A nanobody against a DUF433 domain-containing protein

We began with a nanobody of 121 residues, modelled with its CDR1 and CDR3 loops resting against a DUF433 domain-containing protein from Flavobacteriia. Every structure and binding effect you will meet here was predicted by computation, and none should be taken as an experimental result.

The target sequence was: MDYKQYITLNSDRRFGKPIIIRTRITVFDVLNWLANGMTINEIIEDFPELNETQIKACLFYAADNKLNIIFKLNREINS

The starting nanobody was: QVQLQESGGGLVQAGGSLRLSCAASGRTNLIKTMGWFRQAPGTEREFVAAISWSDGSTYYADSVKGRFTISIDKAKNTVYLQMNSLKPEDTAVYYCAASLTDFDIDFFNYWGQGTQVTVSS

Predicted starting complex, target first:
């Protein structure tokens, strides 16, 4: 997946952190929610501006950037 | 995912004090920010105060700075709003709010039912 069409660095919001385009939600917010046990459906229920493709784009962004959080998330998602 | 329950509202005379409490339940480990908003009849809901769950950083509307203090008790999953030097213009329904993100005044996803504060002159 090419996550770049869904993720942007917006320096005017969230201090240059990667966000989902046209939202206030950072990639790290989504990773934290998933890591603490929220399902994709639960996230969409609470944040209806999001869809599954955008949430998966956060995972692909994290995997491409080789963060320590990615290693933990890959184990949870692939299980 | 998060439920919020306010308490401590009531009737108080101008110059008096009141302390609001808001207990969080559900997925409380996800909370990053808690805060208070208020709404008087015929007005839009307005921001009062917020506190970061992680580092305790506080944020206040200009209209309440120096009079109101927000604090947290993480062990009880509870946020407090100490309201001193109350004025009739503080009369409103006060709503507890929570967010799963760092503080953003425009981004709170969970809301309590509200508690009435009435300040008489």
């Amino acid at each position: 997946m090419d996550y770049k069409q869904y993720i942007t660095l917006n320096s005017d919001r969230r201090f240059g952190k990667p966000i989902i385009i046209r939202t206030r939600i950072t990639v790290f917010d989504v990773l934290n929610w998933l890591a603490n046990g929220m399902t994709i459906n639960e996230i969409i229920e609470d944040f209806p501006e999001l869809n599954e493709t955008q949430i998966k784009a956060c995972l692909f962004y994290a995997a491409d950037n080789k963060l320590n959080i990615i290693f933990k998330l890959n184990r949870e998602i692939n299980s | 995912q998060v439920q919020l329950q306010e308490s401590g509202g009531g009737l108080v005379q101008a110059g008096g004090s009141l302390r609001l409490s808001c207990a969080a339940s559900g997925r409380t480990n996800l909370i990053k920010t808690m805060g208070w908003f208020r709404q008087a009849p015929g007005t839009e809901r307005e921001f009062v105060a917020a506190i970061s769950w992680s580092d305790g950083s506080t944020y206040y509307a200009d209209s309440v700075k120096g009079r109101f203090t927000i604090s947290i008790d993480k062990a009880k999953n509870t946020v407090y709003l100490q309201m001193n030097s109350l004025k009739p213009e503080d009369t409103a329904v006060y709503y507890c709010a929570a967010s799963l993100t760092d503080f953003d005044i425009d981004f709170f996803n969970y809301w309590g039912q509200g508690t009435q504060v009435t300040v008489s002159s």

Numbering ran sequentially along each chain, with no antibody scheme. In CDR1, the binder's Arg27 formed a salt bridge with the target's Glu42 and hydrogen bonded to its backbone at Asn36 and Gly37. Beside it, Asn29 hydrogen bonded to the target's Asn36, and Leu30 lay against the target's Trp33, Asn36 and Met38.

In CDR3, the binder's Leu100 nestled among the target's Trp33, Met38 and Phe47, with Thr101 next to it. The binder's Asp102 paired with the target's Lys17, while Asp104 and Asp106 both paired with the target's Arg24. Further along, the binder's Phe107 and Asn109 touched the target's Phe47, and Tyr110 hydrogen bonded to the target's Asp46. Each round made one change to the baseline, the best design up to that point.

In round one, carrying phenylalanine in place of Asn29 in CDR1, the nanobody was probably a weaker binder than the baseline. The asparagine had hydrogen bonded to the target's Asn36, which a phenyl ring cannot do. The variant could not be placed reliably on the target, so blaming the missing polar group was only an inference. We kept the asparagine.

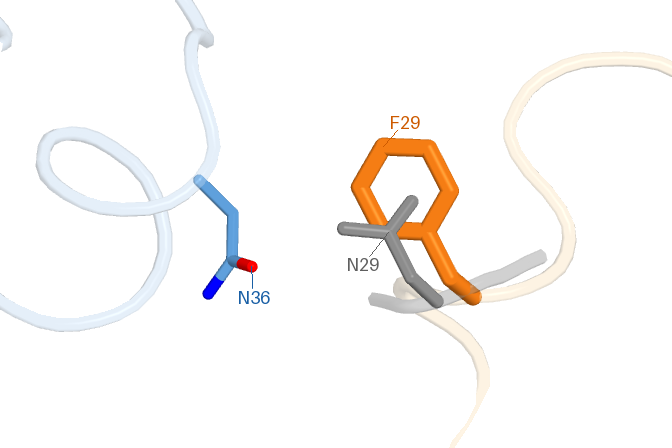
Phenylalanine in place of Asn29 near the target's Asn36, with the old side chain gray, the new one orange and target residues blue, as in all close-ups. Here and below, any dashes link polar atoms that lie close in one sampled model; some don't hold up in repeat predictions, and the text doesn't count them.

In round two, evaluating serine in place of Thr101 in CDR3 suggested better binding. Threonine had leaned against the target's Asp29 and Trp33, whereas serine hydrogen bonded to that aspartate. Both have a hydroxyl, so shedding the methyl group may have let it turn toward the carboxylate. Elsewhere, the binder's Asp106 settled against the target's Arg24, and its Asn29 lost the hydrogen bond to the target's Asn36. The serine design became the baseline.

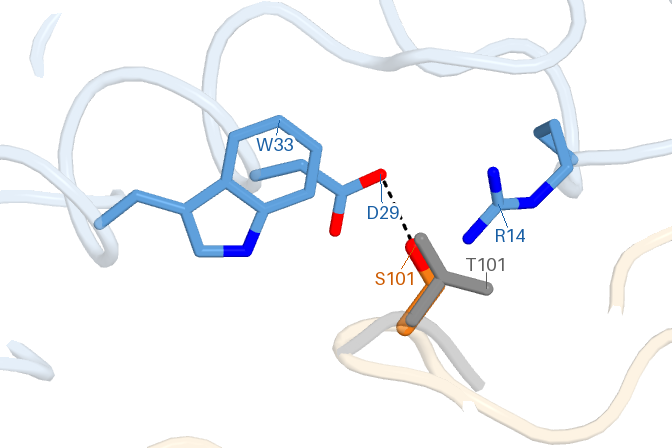
Serine in place of Thr101, with the target's Arg14, Asp29 and Trp33.

Round three tested glutamine in place of the binder's Lys32 in CDR1, and the result was predicted to bind as tightly as the baseline. Lysine had only grazed the target's Phe28 and Asn32, and glutamine just brushed the latter. With so little contact, the charge apparently mattered little, and lysine stayed.

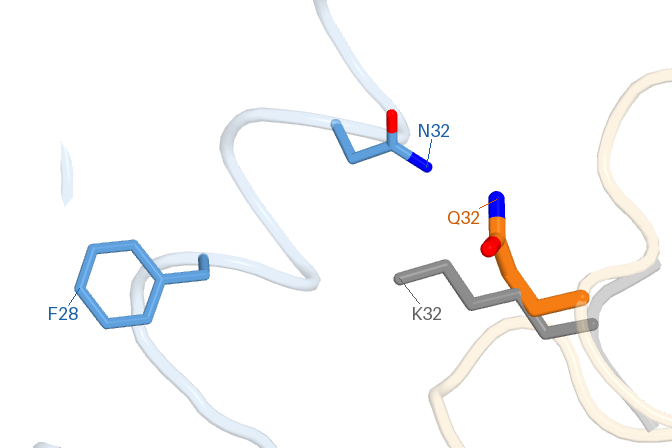
Glutamine in place of the binder's Lys32, with the target's Phe28 and Asn32.

Introduced in round four, tyrosine in place of Asp102 in CDR3 was a large setback for predicted binding. The aspartate had formed a salt bridge with the target's Lys17, and the variant had no dependable modelled position. A bulky neutral ring was presumably a poor substitute for a small negative group facing a lysine. The baseline stood.

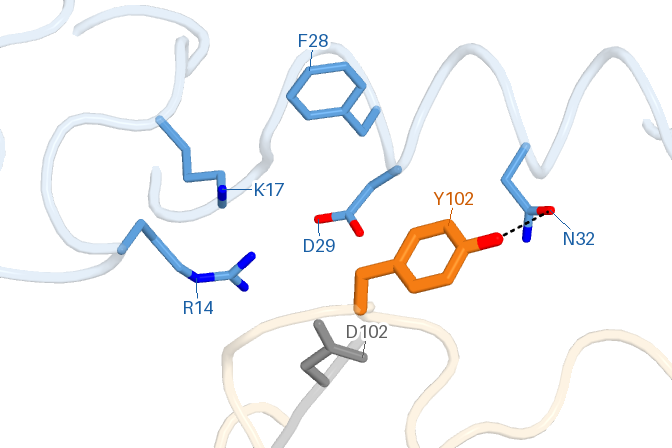
Tyrosine in place of Asp102, with the target's Arg14, Lys17, Phe28, Asp29 and Asn32.

In round five, leucine in place of Phe107 in CDR3 seemed, in the model, favorable to binding. Phenylalanine had touched the target's Arg24, Ile25 and Phe47; leucine kept Arg24, left the other two and met Arg14. Meanwhile the binder's Asn109 gained a hydrogen bond to the backbone of the target's Asp46, and its framework Gln1 drew away from the target's Glu42 and Asp46. Perhaps the smaller side chain fitted along the arginines' hydrocarbon stems and let the loop settle. Leucine joined Ser101 in the baseline.

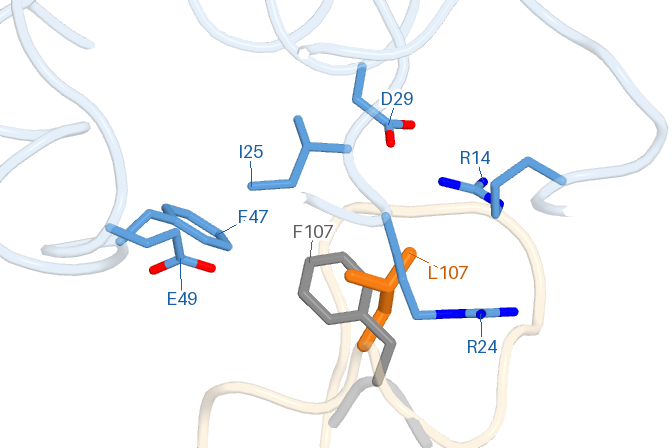
Leucine in place of Phe107, with target residues including Arg14, Arg24, Ile25 and Phe47.

According to the structural model in round six, tyrosine in place of the binder's Asn29 left binding essentially unaffected. In this baseline the asparagine only skimmed the target's Asn36, and tyrosine rested against it. So a ring could be tolerated here. Tyrosine's hydroxyl may have suited this polar spot better than bare phenylalanine, but the two were tried on different baselines, and the contacts did not settle the matter. Asparagine remained.

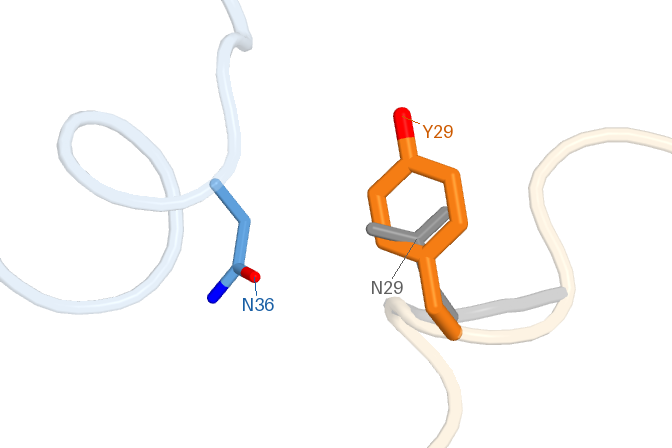
Tyrosine in place of Asn29, with the target's Asn36.

In round seven, carrying valine in place of Ser101, the nanobody was probably a much weaker binder than the baseline. The hydrogen bond to the target's Asp29 gave way to simple contact with Asp29 and Trp33, and the binder's Asp104 and Leu107 both lost touch with the target's Arg14. Valine has threonine's shape without its hydroxyl, so it likely crowded the carboxylate while offering it no partner. We kept serine.

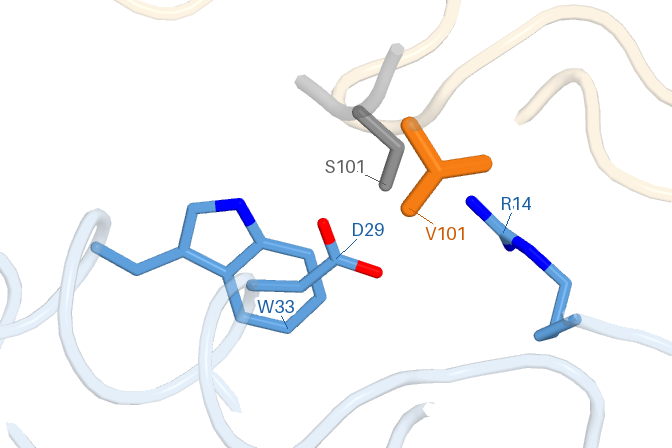
Valine in place of Ser101, with the target's Arg14, Asp29 and Trp33.

In round eight, evaluating aspartate in place of Leu100 in CDR3 suggested far poorer binding. Leucine had sat against the target's Trp33, Met38 and Phe47, with its backbone hydrogen bonded to the tryptophan. No trustworthy arrangement emerged for the variant. Taking a charge out of water and setting it among such greasy side chains is costly, which was the likely trouble. Leucine stayed.

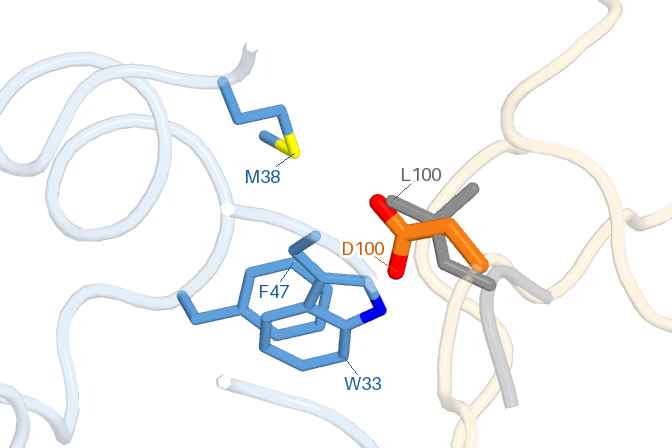
Aspartate in place of Leu100, laid onto the earlier design's pose, with the target's Trp33, Met38 and Phe47.

Round nine tested leucine in place of Arg27 in CDR1, and the result was predicted to bind more loosely than the baseline. Arginine had reached the target's Glu42 with a salt bridge and the backbone of its Gly37 with a hydrogen bond. Leucine only lay against the target's Met38, and over in CDR3 the binder's Asp102 lost its bridge to the target's Lys17. The nonpolar contact apparently could not repay those losses, and arginine was retained.

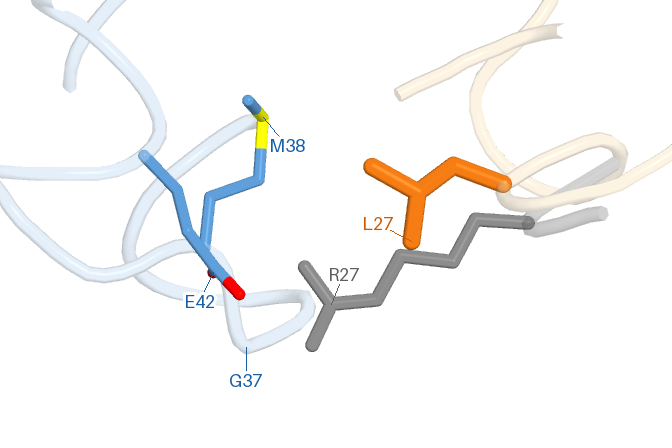
Leucine in place of Arg27, with the target's Gly37, Met38 and Glu42.

Introduced in round ten, phenylalanine in place of Asn109 in CDR3 was a major setback for computed binding. Both residues touched the target's Phe47, but only asparagine hydrogen bonded to the backbone of its Asp46. With the target's Asp46 and Glu49 nearby, a side chain with no polar group was plausibly a poor match. The change was dropped.

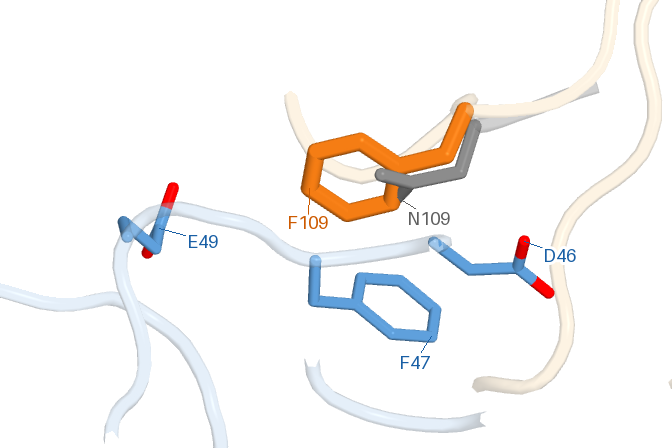
Phenylalanine in place of Asn109, with the target's Asp46, Phe47 and Glu49.

In round eleven, glutamate in place of Asp106 in CDR3 seemed inconsequential for predicted binding. Either acid lay against the target's Arg24. The charge was the same and there was apparently room for the extra length, so the baseline kept its aspartate.

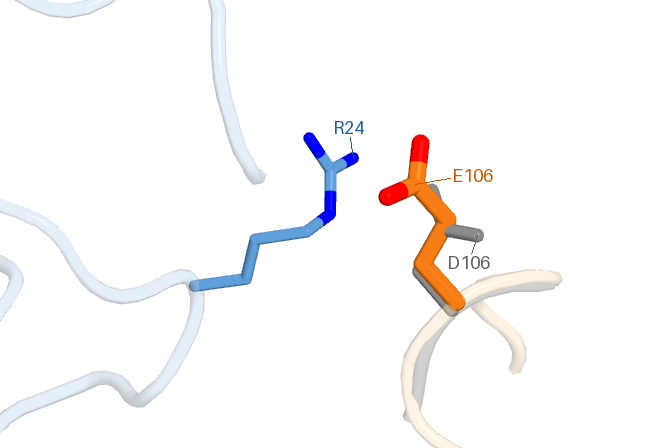
Glutamate in place of Asp106, with the target's Arg24.

According to the structural model in round twelve, arginine in place of Asn109 increased binding. It gave up the hydrogen bond to the backbone of the target's Asp46, kept contact with Phe47, and formed a salt bridge with Glu49. Arginine's long stem and charged tip seemed well matched to an aromatic ring with an acid beyond it. Arg109 entered the baseline alongside Ser101 and Leu107.

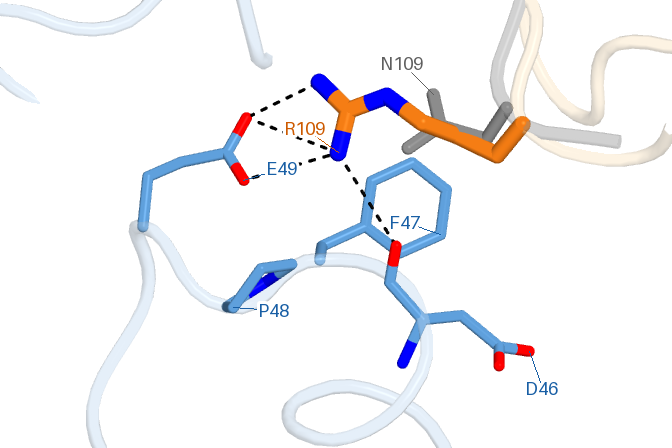
Arginine in place of Asn109, with the target's Asp46, Phe47, Pro48 and Glu49.

In round thirteen, carrying tyrosine in place of Arg109, the nanobody was probably no different a binder from the baseline. Tyrosine touched the target's Phe47 and Glu49 and replaced the salt bridge with a hydrogen bond to that glutamate, while the binder's Leu100 slipped off the target's Met38. Now recall phenylalanine at this position, which lacked that hydroxyl. The comparison suggested that a hydrogen bond donor mattered here, and that a full charge was optional. Arginine stayed.

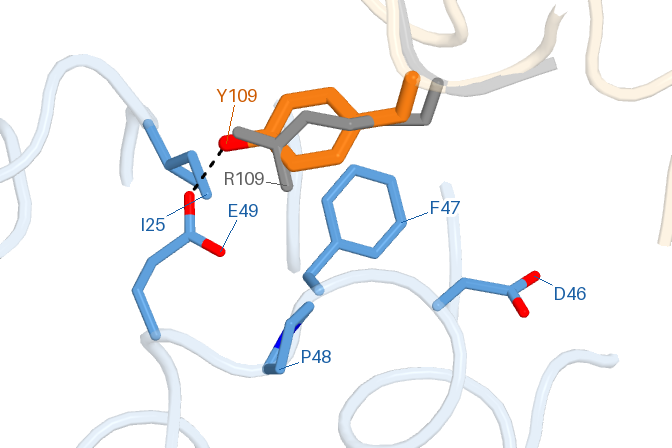
Tyrosine in place of Arg109, with target residues including Asp46, Phe47 and Glu49.

In round fourteen, evaluating tyrosine in place of Asp104 in CDR3 suggested poorer binding. Both side chains lay against the target's Arg14 and Arg24, but tyrosine could not keep the salt bridge with Arg24. The binder's Leu30 gained contact with the target's Trp33, while its Leu107 lost the target's Arg14. Beside two arginines, negative charge was apparently worth more than a ring, and we kept aspartate.

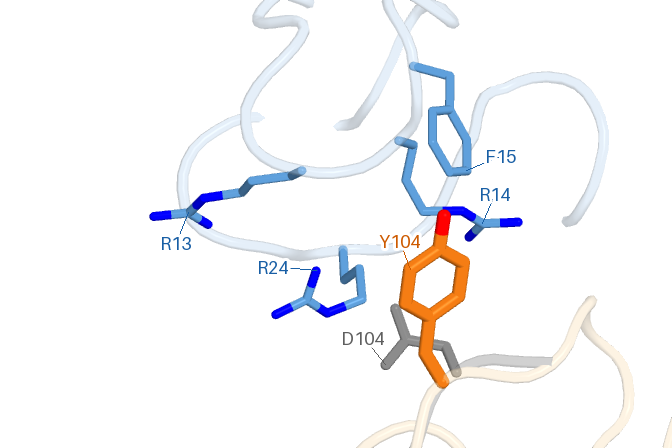
Tyrosine in place of Asp104, with the target's Arg13, Arg14, Phe15 and Arg24.

Round fifteen tested valine in place of Ser101 on the baseline that now held Arg109, and the result was predicted to bind more loosely. Valine touched the target's Arg14, Asp29 and Trp33, but the hydrogen bond to Asp29 was gone. The penalty was milder than before, yet the same bond was lost both times, which strengthened the case for the hydroxyl. Serine remained.

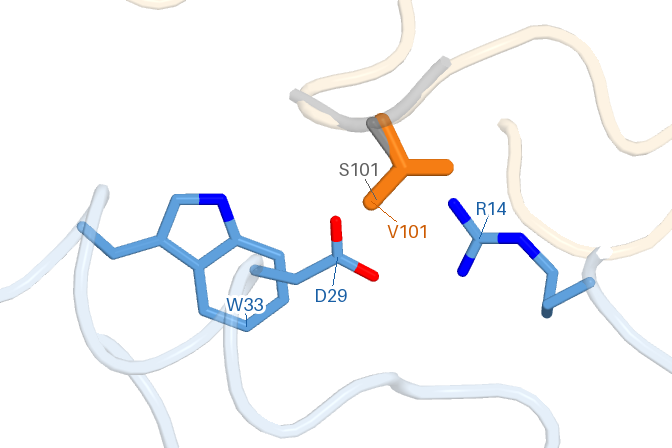
Valine in place of Ser101 in the Arg109 design, with the target's Arg14, Asp29 and Trp33.

Introduced into that same baseline in round sixteen, glutamate in place of Asp106 was a neutral change for predicted binding. This time the aspartate had a salt bridge with the target's Arg24, and glutamate kept only the contact. That bridge seemed dispensable, perhaps because the binder's Asp104 also paired with the arginine. The baseline was unchanged.

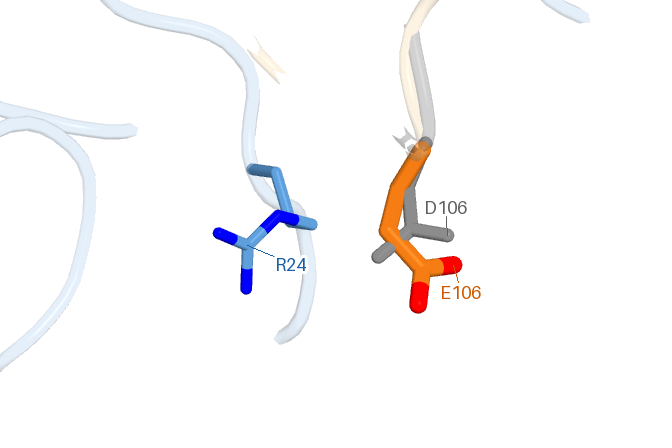
Glutamate in place of Asp106 in the Arg109 design, with the target's Arg24.

In round seventeen, tryptophan in place of Asp102 seemed unfavorable to modelled binding. The salt bridge with the target's Lys17 became a plain contact, and the new residue's backbone hydrogen bonded to the target's Arg14, from which the binder's Leu107 withdrew. As with tyrosine at this position, a ring apparently could not make up for the lost charge pair. Aspartate stayed.

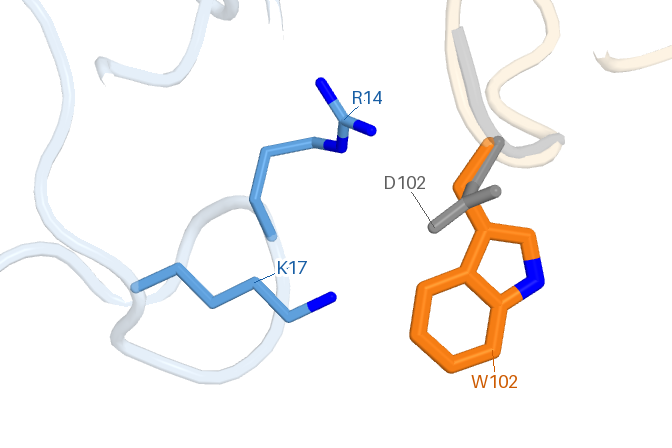
Tryptophan in place of Asp102, with the target's Arg14 and Lys17.

That left as our best design the nanobody with serine in place of Thr101, leucine in place of Phe107 and arginine in place of Asn109, all in CDR3. It was predicted to bind far better than the start, with a confidently modelled interface.

Its sequence was: QVQLQESGGGLVQAGGSLRLSCAASGRTNLIKTMGWFRQAPGTEREFVAAISWSDGSTYYADSVKGRFTISIDKAKNTVYLQMNSLKPEDTAVYYCAASLSDFDIDLFRYWGQGTQVTVSS

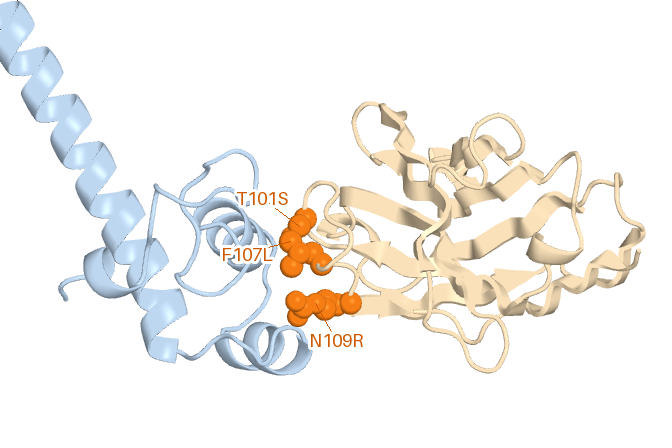
The whole final complex, with the target pale blue, the binder pale orange and the side chains that differ from the start as orange spheres.

So what did this target want from a binder? The predictions favored a hydrophobic anchor, the binder's Leu100, against the target's Trp33, Met38 and Phe47, with matched charges around it. That meant aspartates at binder positions 102 and 104 for the target's Lys17 and Arg24, and arginine at 27 for the target's Glu42. They favored a small hydroxyl at binder position 101 for the target's Asp29, leucine over phenylalanine at 107, and at 109 a long hydrogen bond donor, arginine or tyrosine, reaching past the target's Phe47 to Glu49.

Binder positions 32 and 106 accepted the mild changes tried, and 29 accepted tyrosine. The binder's Leu30 and Tyr110 also made contact but were never varied. What the predictions argued against was putting an acid at the hydrophobic anchor, trading the charges at 27, 102 or 104 for greasy or aromatic bulk, and leaving 29, 101 or 109 without a polar group.